A methionine set between prolines in a loop marks the site studied here, on a bacterial multiubiquitin domain-containing protein. The binder is an antibody Fv, numbered sequentially along each chain. All structures and binding effects are computed; none is measured.

The target sequence is: MPETETKESAEKRPHKFHIKIDRAEYTVTEKVMTGAELRHVPPMPIGADRDLFEVIPGKPDRLIGDTDGVEIHDGIRFFTAPRQINPGA

The starting design is: VH: EVQLVQSGAEVKEPGSSVKVSCKASGGTSSKSAISWVRQAPGQGLEWMGVIQRTVDTANYAQKFQGRVTITADESTTTVYMELSSLRSDDTALYYCARLNSKFSLSGAIYWFFDPWGQGTLVTVSS VL: AIRMTQSPSSLSASVGDRVTITCRASQSIGSELNWYQQKPGKAPKVLIYGAKNLESGVPSRFSGSGSGTDFTLTISRLQPEDFATYYCQQLFSPDRSFGGGTKVEIK

The two are predicted to dock like this:
Amino acid sequence: MPETETKESAEKRPHKFHIKIDRAEYTVTEKVMTGAELRHVPPMPIGADRDLFEVIPGKPDRLIGDTDGVEIHDGIRFFTAPRQINPGA
Amino acid sequence: EVQLVQSGAEVKEPGSSVKVSCKASGGTSSKSAISWVRQAPGQGLEWMGVIQRTVDTANYAQKFQGRVTITADESTTTVYMELSSLRSDDTALYYCARLNSKFSLSGAIYWFFDPWGQGTLVTVSS
Amino acid sequence: AIRMTQSPSSLSASVGDRVTITCRASQSIGSELNWYQQKPGKAPKVLIYGAKNLESGVPSRFSGSGSGTDFTLTISRLQPEDFATYYCQQLFSPDRSFGGGTKVEIK
Repeated sequence: MPETETKESAEKRPHKFHIKIDRAEYTVTEKVMTGAELRHVPPMPIGADRDLFEVIPGKPDRLIGDTDGVEIHDGIRFFTAPRQINPGA
Repeated sequence: EVQLVQSGAEVKEPGSSVKVSCKASGGTSSKSAISWVRQAPGQGLEWMGVIQRTVDTANYAQKFQGRVTITADESTTTVYMELSSLRSDDTALYYCARLNSKFSLSGAIYWFFDPWGQGTLVTVSS
Repeated sequence: AIRMTQSPSSLSASVGDRVTITCRASQSIGSELNWYQQKPGKAPKVLIYGAKNLESGVPSRFSGSGSGTDFTLTISRLQPEDFATYYCQQLFSPDRSFGGGTKVEIK
């Protein structure tokens, strides 16, 4: 895991979830996260020039708005793409 | 304990380029994000850009866009910052810093720069 | 880009004084603000991350407060080793901007 997290701070009794955003893995501890919160998980926040999507196996990708809540499970995957008119929102 | 060790001081002519290295030591080969920050004599800190090796991307402050390039060597845990078209007001101490993180008690993640390299003085003669 | 305005730019204080430094963001940054200490000839060192969380090994006389646009670093009882320059930095937006710094000098 190429995450920059140090050993000293990740250990809490809360459940830890390993998530992917684009090609990188992160650890989060919240069962529900908004799109805004997810955008701030990486070391560089995901800017407004990009859309955030949840990958749902067997279904179309879900566009995540800043206030949309997402139930987090271990192995959940997201990706970002440049915000543009062509993608359906 | 991770340490960041930077290359030595440089004296450069206006119009030339400088390439400063930043090597992690005392830890595993990590794909930590590395930022560059400069400080002109007697002045404050100025963020220049970042490389995120986990997603193979670099981002630059608008002021330096087009003049700065930040790269990484996969094999040596070394990050480089190159600044081109140097001018006298580029005289500064250049730092690399690792983006580190901690969770709050509520589970929120917070990023910060720790550790920092020792700094590399670049002097552009006028 | 988010501008960070730090005040005062310098101050003079005596050992034992309570020192307060402020940082104002041009737009809300939530709690994504860090405080760094820099002594002459040294790299900056993180004191506080996420507005109020004290980094390991930093004395408890340092505290941080605030959210949104207005943030404060307080040194409750200034010590000789605290004469330094202090910087805030926002990490809410990609531009990662620093405040202009506050030099704390001996009176």

At the outset, the heavy chain surrounds target P43 and M44, while the light chain reaches target H40, M44 and P45. Each mutant is built on the running best and compared with it.

The first mutant changes E to Y at light-chain position 32, where the glutamate hydrogen-bonds to target H40 and rests against it. The predicted verdict is a large improvement in binding, and this becomes the running best. The pose shifts, the tyrosine lies against H40 without that bond, and the backbone of light-chain F92 now bonds to the histidine. An aromatic ring probably suits the flat imidazole better than a carboxylate does.

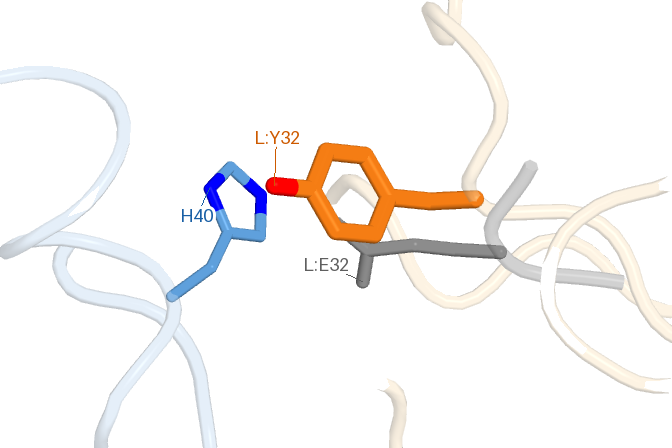
E to Y at light-chain position 32 beside target H40, with the old side chain gray, the new one orange and the target blue. Only one of the repeated predictions is pictured each time, with dashes for its possible hydrogen bonds; the description keeps to bonds found in a majority of the models.

Heavy-chain V55 makes a backbone hydrogen bond to target R23. For V to Y at position 55, the predicted outcome is a loss of affinity. The tyrosine touches target R23 and A24 and bonds to the backbone of E25, while heavy-chain N59 meets target M44. These additions apparently fail to repay the lost bond to R23.

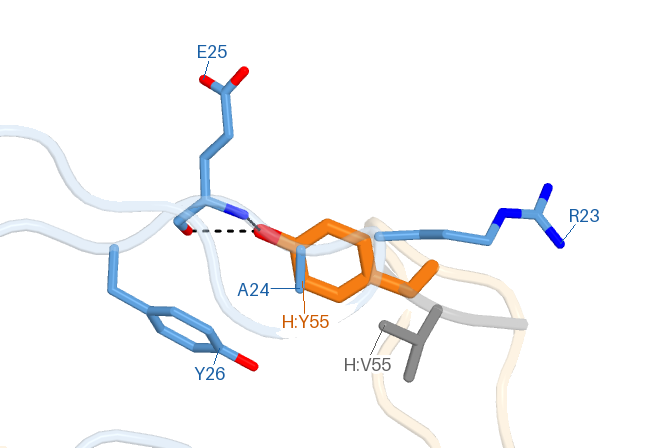
V to Y at heavy-chain position 55, with target R23, A24, E25 and Y26.

Heavy-chain S106 grazes target E30, and G107 grazes T29 and E30. Taken together, S to D at position 106 and G to L at position 107 appear roughly binding-neutral in the model, and neither is kept. The aspartate finds no lasting partner, whereas the leucine meets target P14 and bonds through its backbone to T29. Light-chain R96 also reaches target P45. The changes may be individually unimportant or may cancel.

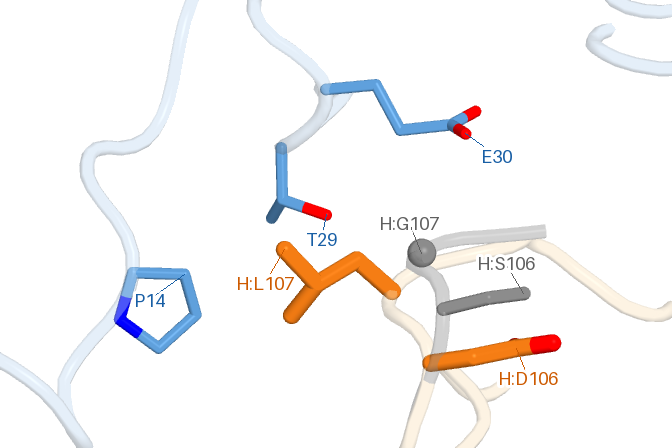
S to D at heavy-chain position 106 and G to L at 107, with target P14, T29 and E30.

Light-chain Y32 lies against target H40. The variant with Y to W at position 32 shows poorer predicted binding. Tryptophan touches target A36 as well as H40, and heavy-chain A108 meets target E37, but heavy-chain V55 loses its bond to target R23. The larger ring may disturb the fit elsewhere.

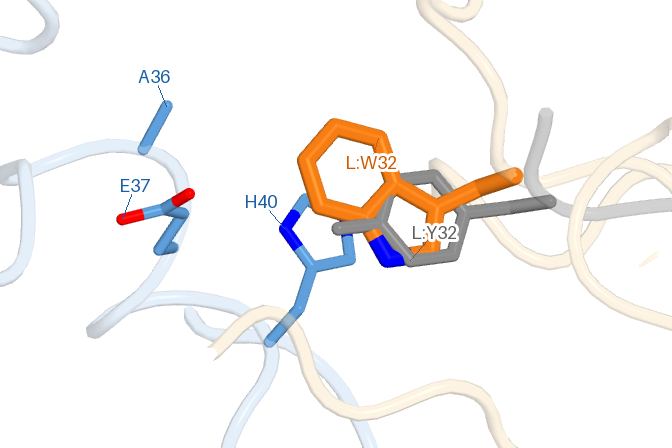
Y to W at light-chain position 32, with target A36, E37 and H40.

If V to D is introduced at heavy-chain position 55, whose backbone bonds to target R23, the computed verdict is impairment. Aspartate holds no stable contact, despite the prospect of pairing with an arginine. The pose shifts, and light-chain P94 trades target P45 for G47. As with tyrosine, the lost backbone bond is a plausible cause.

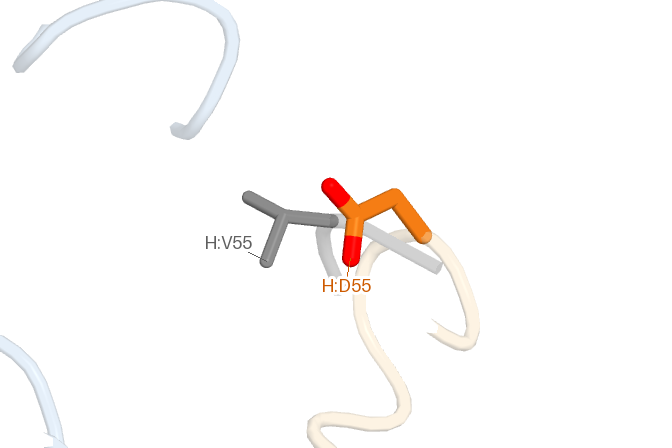
V to D at heavy-chain position 55, with the old binder laid onto the new pose and no target residue near enough to draw.

The next mutant combines G to E at heavy-chain position 107, which brushes target T29 and E30, with Y to L at light-chain position 32, against target H40. The predicted outcome is a large loss of affinity. The glutamate touches target P14 and T29, with a backbone bond to the latter, and the leucine still reaches H40. Either removing the ring or placing an acid near target E30 could be responsible.

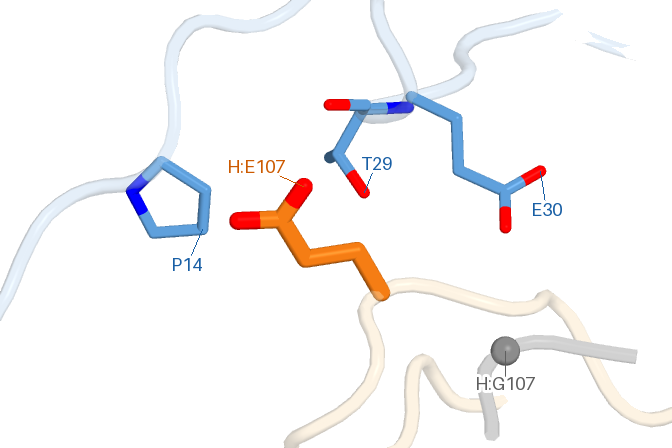
G to E at heavy-chain position 107, with target P14, T29 and E30.

Light-chain R96 bonds to the backbone of target P43 and lies against M44. Taken on its own, R to F at position 96 appears to favor binding in the model, and it joins the running best. Phenylalanine gives up those contacts to rest on target P45, and heavy-chain W47 parts from M44. This nonpolar loop probably prefers a hydrophobic ring to a partly buried charge, even at the price of a hydrogen bond.

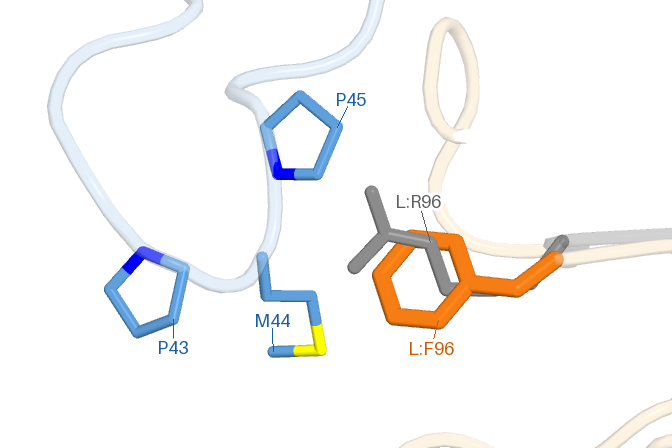
R to F at light-chain position 96, with target P43, M44 and P45.

In this new background, Y to E at light-chain position 32 replaces the ring on target H40 with the original residue. The variant shows much poorer predicted binding. No reliable pose emerges, so its contacts cannot be read, but the result agrees with a preference for tyrosine.

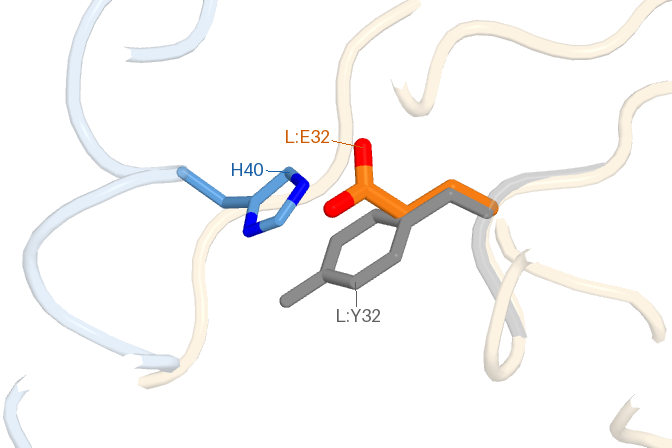
Y to E at light-chain position 32 near target H40, with the variant laid onto the earlier pose.

In the running best, heavy-chain G107 now bonds through its backbone to target T29, and light-chain F96 rests on target P45. If G to P at position 107 and F to Y at position 96 are introduced together, the expected verdict is impairment. Proline, which has no amide hydrogen to donate, loses the T29 bond and touches target E30. Tyrosine leaves P45 and bonds to the backbone of target P43, as arginine did. Either exchange could carry the cost.

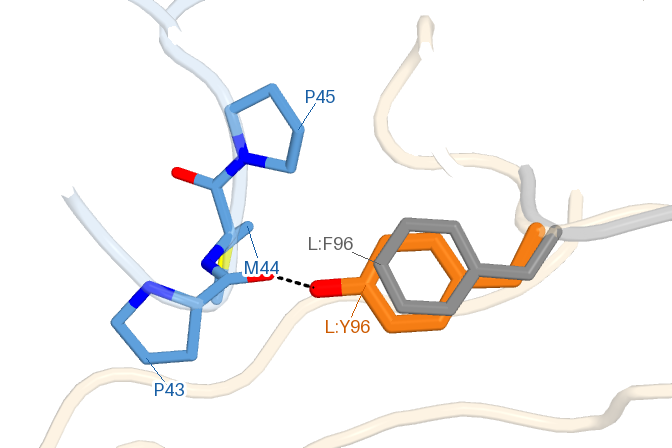
F to Y at light-chain position 96, with target P43, M44 and P45.

Another heavy-chain pair is G to N at position 107, bonded to target T29, and W to H at position 111, which covers target V41, P42 and P43 and bonds to the backbone of V41 and P42. The predicted outcome is a loss of affinity. In a shifted pose, asparagine touches T29 without the bond. Histidine adds a bond to the backbone of target H40 but no longer covers V41. Reduced nonpolar coverage may matter, although the two changes cannot be separated.

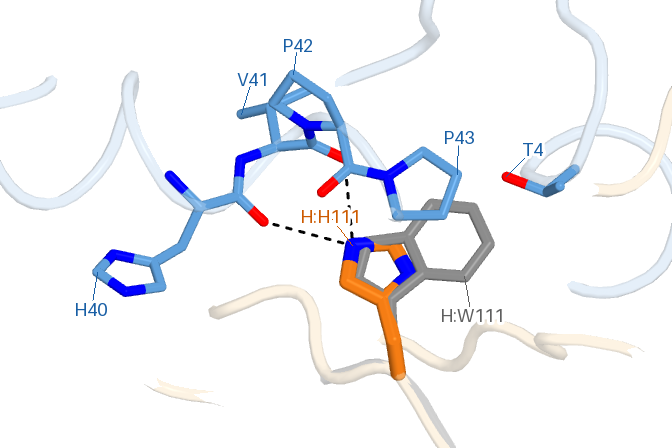
W to H at heavy-chain position 111, with target H40, V41, P42 and P43 and the old binder laid onto the new pose.

Light-chain F92 lies against target H40 and bonds to it through the backbone. By itself, F to L at position 92 appears to disfavor binding strongly in the calculation. Leucine still touches H40, but the bond disappears, and a new contact between light-chain F96 and target M44 does not compensate. The ring may both pack on the histidine and hold the backbone in position.

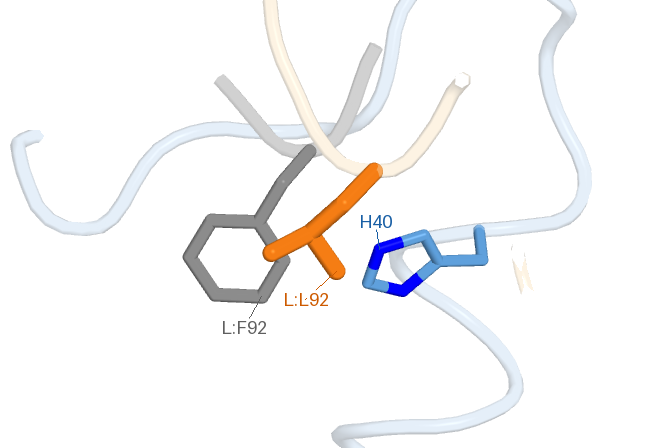
F to L at light-chain position 92, with target H40.

Heavy-chain V55 now both touches and bonds to target R23, while heavy-chain N59 touches target M44. The variant with V to I at position 55 and N to Y at position 59 shows essentially unchanged predicted binding and is not retained. Both new residues preserve the old contacts, and light-chain F96 reaches M44. Isoleucine, branched like valine, may support the same backbone geometry.

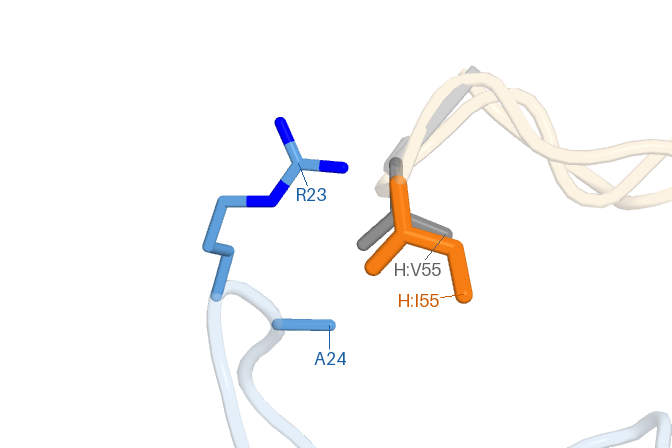
V to I at heavy-chain position 55, with target R23 and A24.

Heavy-chain A33 sits against target P43. If A to L is introduced at position 33, the modelled verdict is impairment. Leucine keeps that contact and light-chain F96 meets target M44, but the pose shifts and heavy-chain Q52 leaves P43. The space around this proline seems too tight for extra bulk.

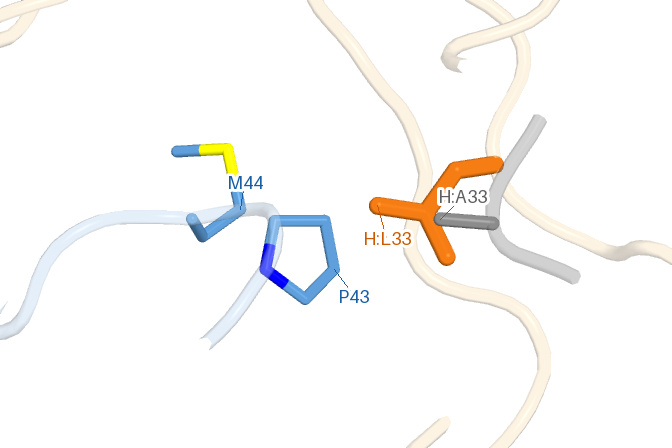
A to L at heavy-chain position 33, with target P43 and M44.

For Y to A at light-chain position 32, which removes the ring lying on target H40, the predicted outcome is a large loss of affinity. The complex cannot be placed with confidence. A methyl group presumably offers the histidine too little surface.

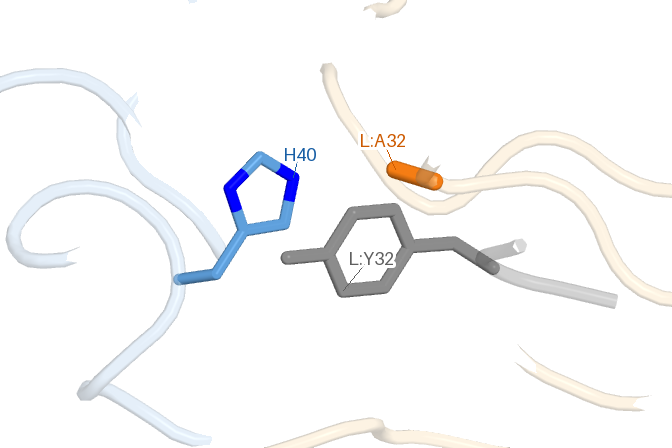
Y to A at light-chain position 32, with target H40.

Heavy-chain Q52 touches target P43 and M44. Taken alone, Q to Y at position 52 appears to disfavor binding in the model. Tyrosine reaches both residues, and heavy-chain W111 gains a bond to the backbone of target H40. However, the pose shifts, separating heavy-chain A33 from P43 and heavy-chain V50 from M44. The ring probably crowds out its neighbours.

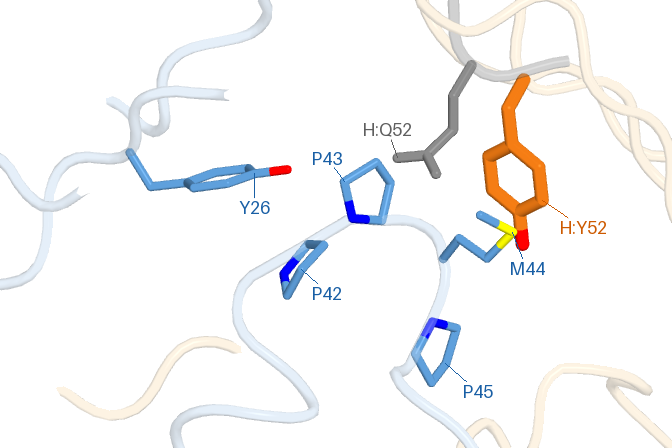
Q to Y at heavy-chain position 52, with target Y26, P42, P43, M44 and P45.

Heavy-chain A108 only skims target E30, and light-chain P94 now only skims target M44 and P45. The variant with A to K at position 108 and P to T at position 94 shows better predicted binding and becomes the running best. Lysine forms a salt bridge with E37 on the target helix. Threonine settles against M44, as do heavy-chain W47 and light-chain F96. Charge pairing and closer enclosure of the methionine may both contribute, but neither change is tested alone.

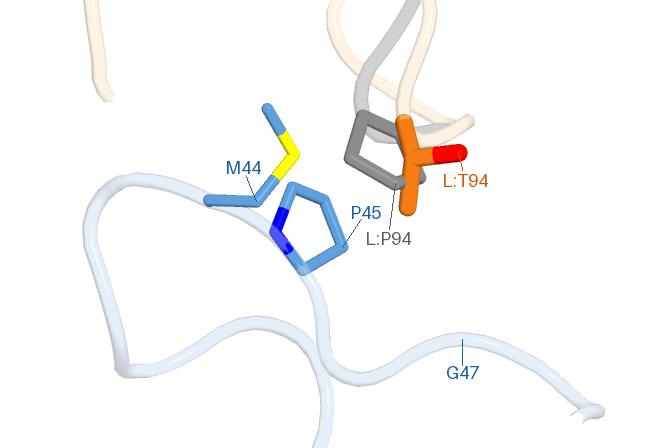
P to T at light-chain position 94, with target M44, P45 and G47.

Heavy-chain T57 has no persistent contact with the target. If T to M is introduced at position 57, the predicted verdict is little change in binding, and the running best stands. The new side chain reaches target M44, and heavy-chain Q52 bonds to target Y26, but heavy-chain W47 and N59 and light-chain F96 all leave M44. Contacts seem to be redistributed without net gain.

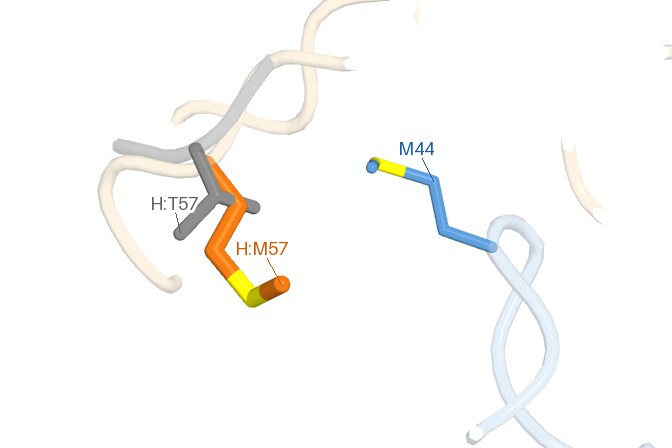
T to M at heavy-chain position 57, with target M44.

The best design overall carries E to Y at position 32, P to T at position 94 and R to F at position 96 of the light chain, with A to K at position 108 of the heavy chain. It is predicted to bind far better than the start, and its interface is modelled with confidence.

Its sequence is: VH: EVQLVQSGAEVKEPGSSVKVSCKASGGTSSKSAISWVRQAPGQGLEWMGVIQRTVDTANYAQKFQGRVTITADESTTTVYMELSSLRSDDTALYYCARLNSKFSLSGKIYWFFDPWGQGTLVTVSS VL: AIRMTQSPSSLSASVGDRVTITCRASQSIGSYLNWYQQKPGKAPKVLIYGAKNLESGVPSRFSGSGSGTDFTLTISRLQPEDFATYYCQQLFSTDFSFGGGTKVEIK

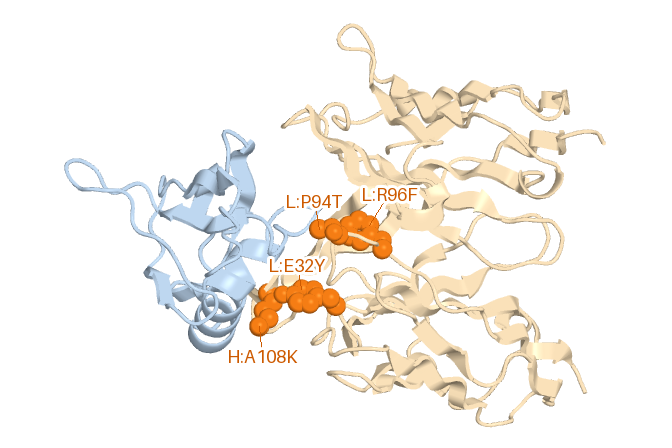
The final complex, with the target pale blue, the binder pale orange and side chains that differ from the start as orange spheres.

Against this target, the predictions favor aromatic rings around H40, specifically tyrosine at light-chain position 32 and phenylalanine at 92. Along the target loop from V41 to P45 they favor a close, largely nonpolar fit: phenylalanine at light-chain position 96, a small residue at heavy-chain 33 and glutamine over tyrosine at heavy-chain 52. Heavy-chain W111 also covers this loop and bonds to its backbone, although its only replacement comes in a double mutant. Lysine at heavy-chain 108, facing target E37, and threonine at light-chain 94, on target M44, are favored as a pair. Heavy-chain 55 appears to want a branched hydrophobic residue that preserves the backbone bond to target R23.

The predictions discourage small, acidic or oversized residues at light-chain 32, leucine at light-chain 92, tyrosine or aspartate at heavy-chain 55, and added heavy-chain bulk against target P43. They also give little reason to pursue a new contact that displaces an established one.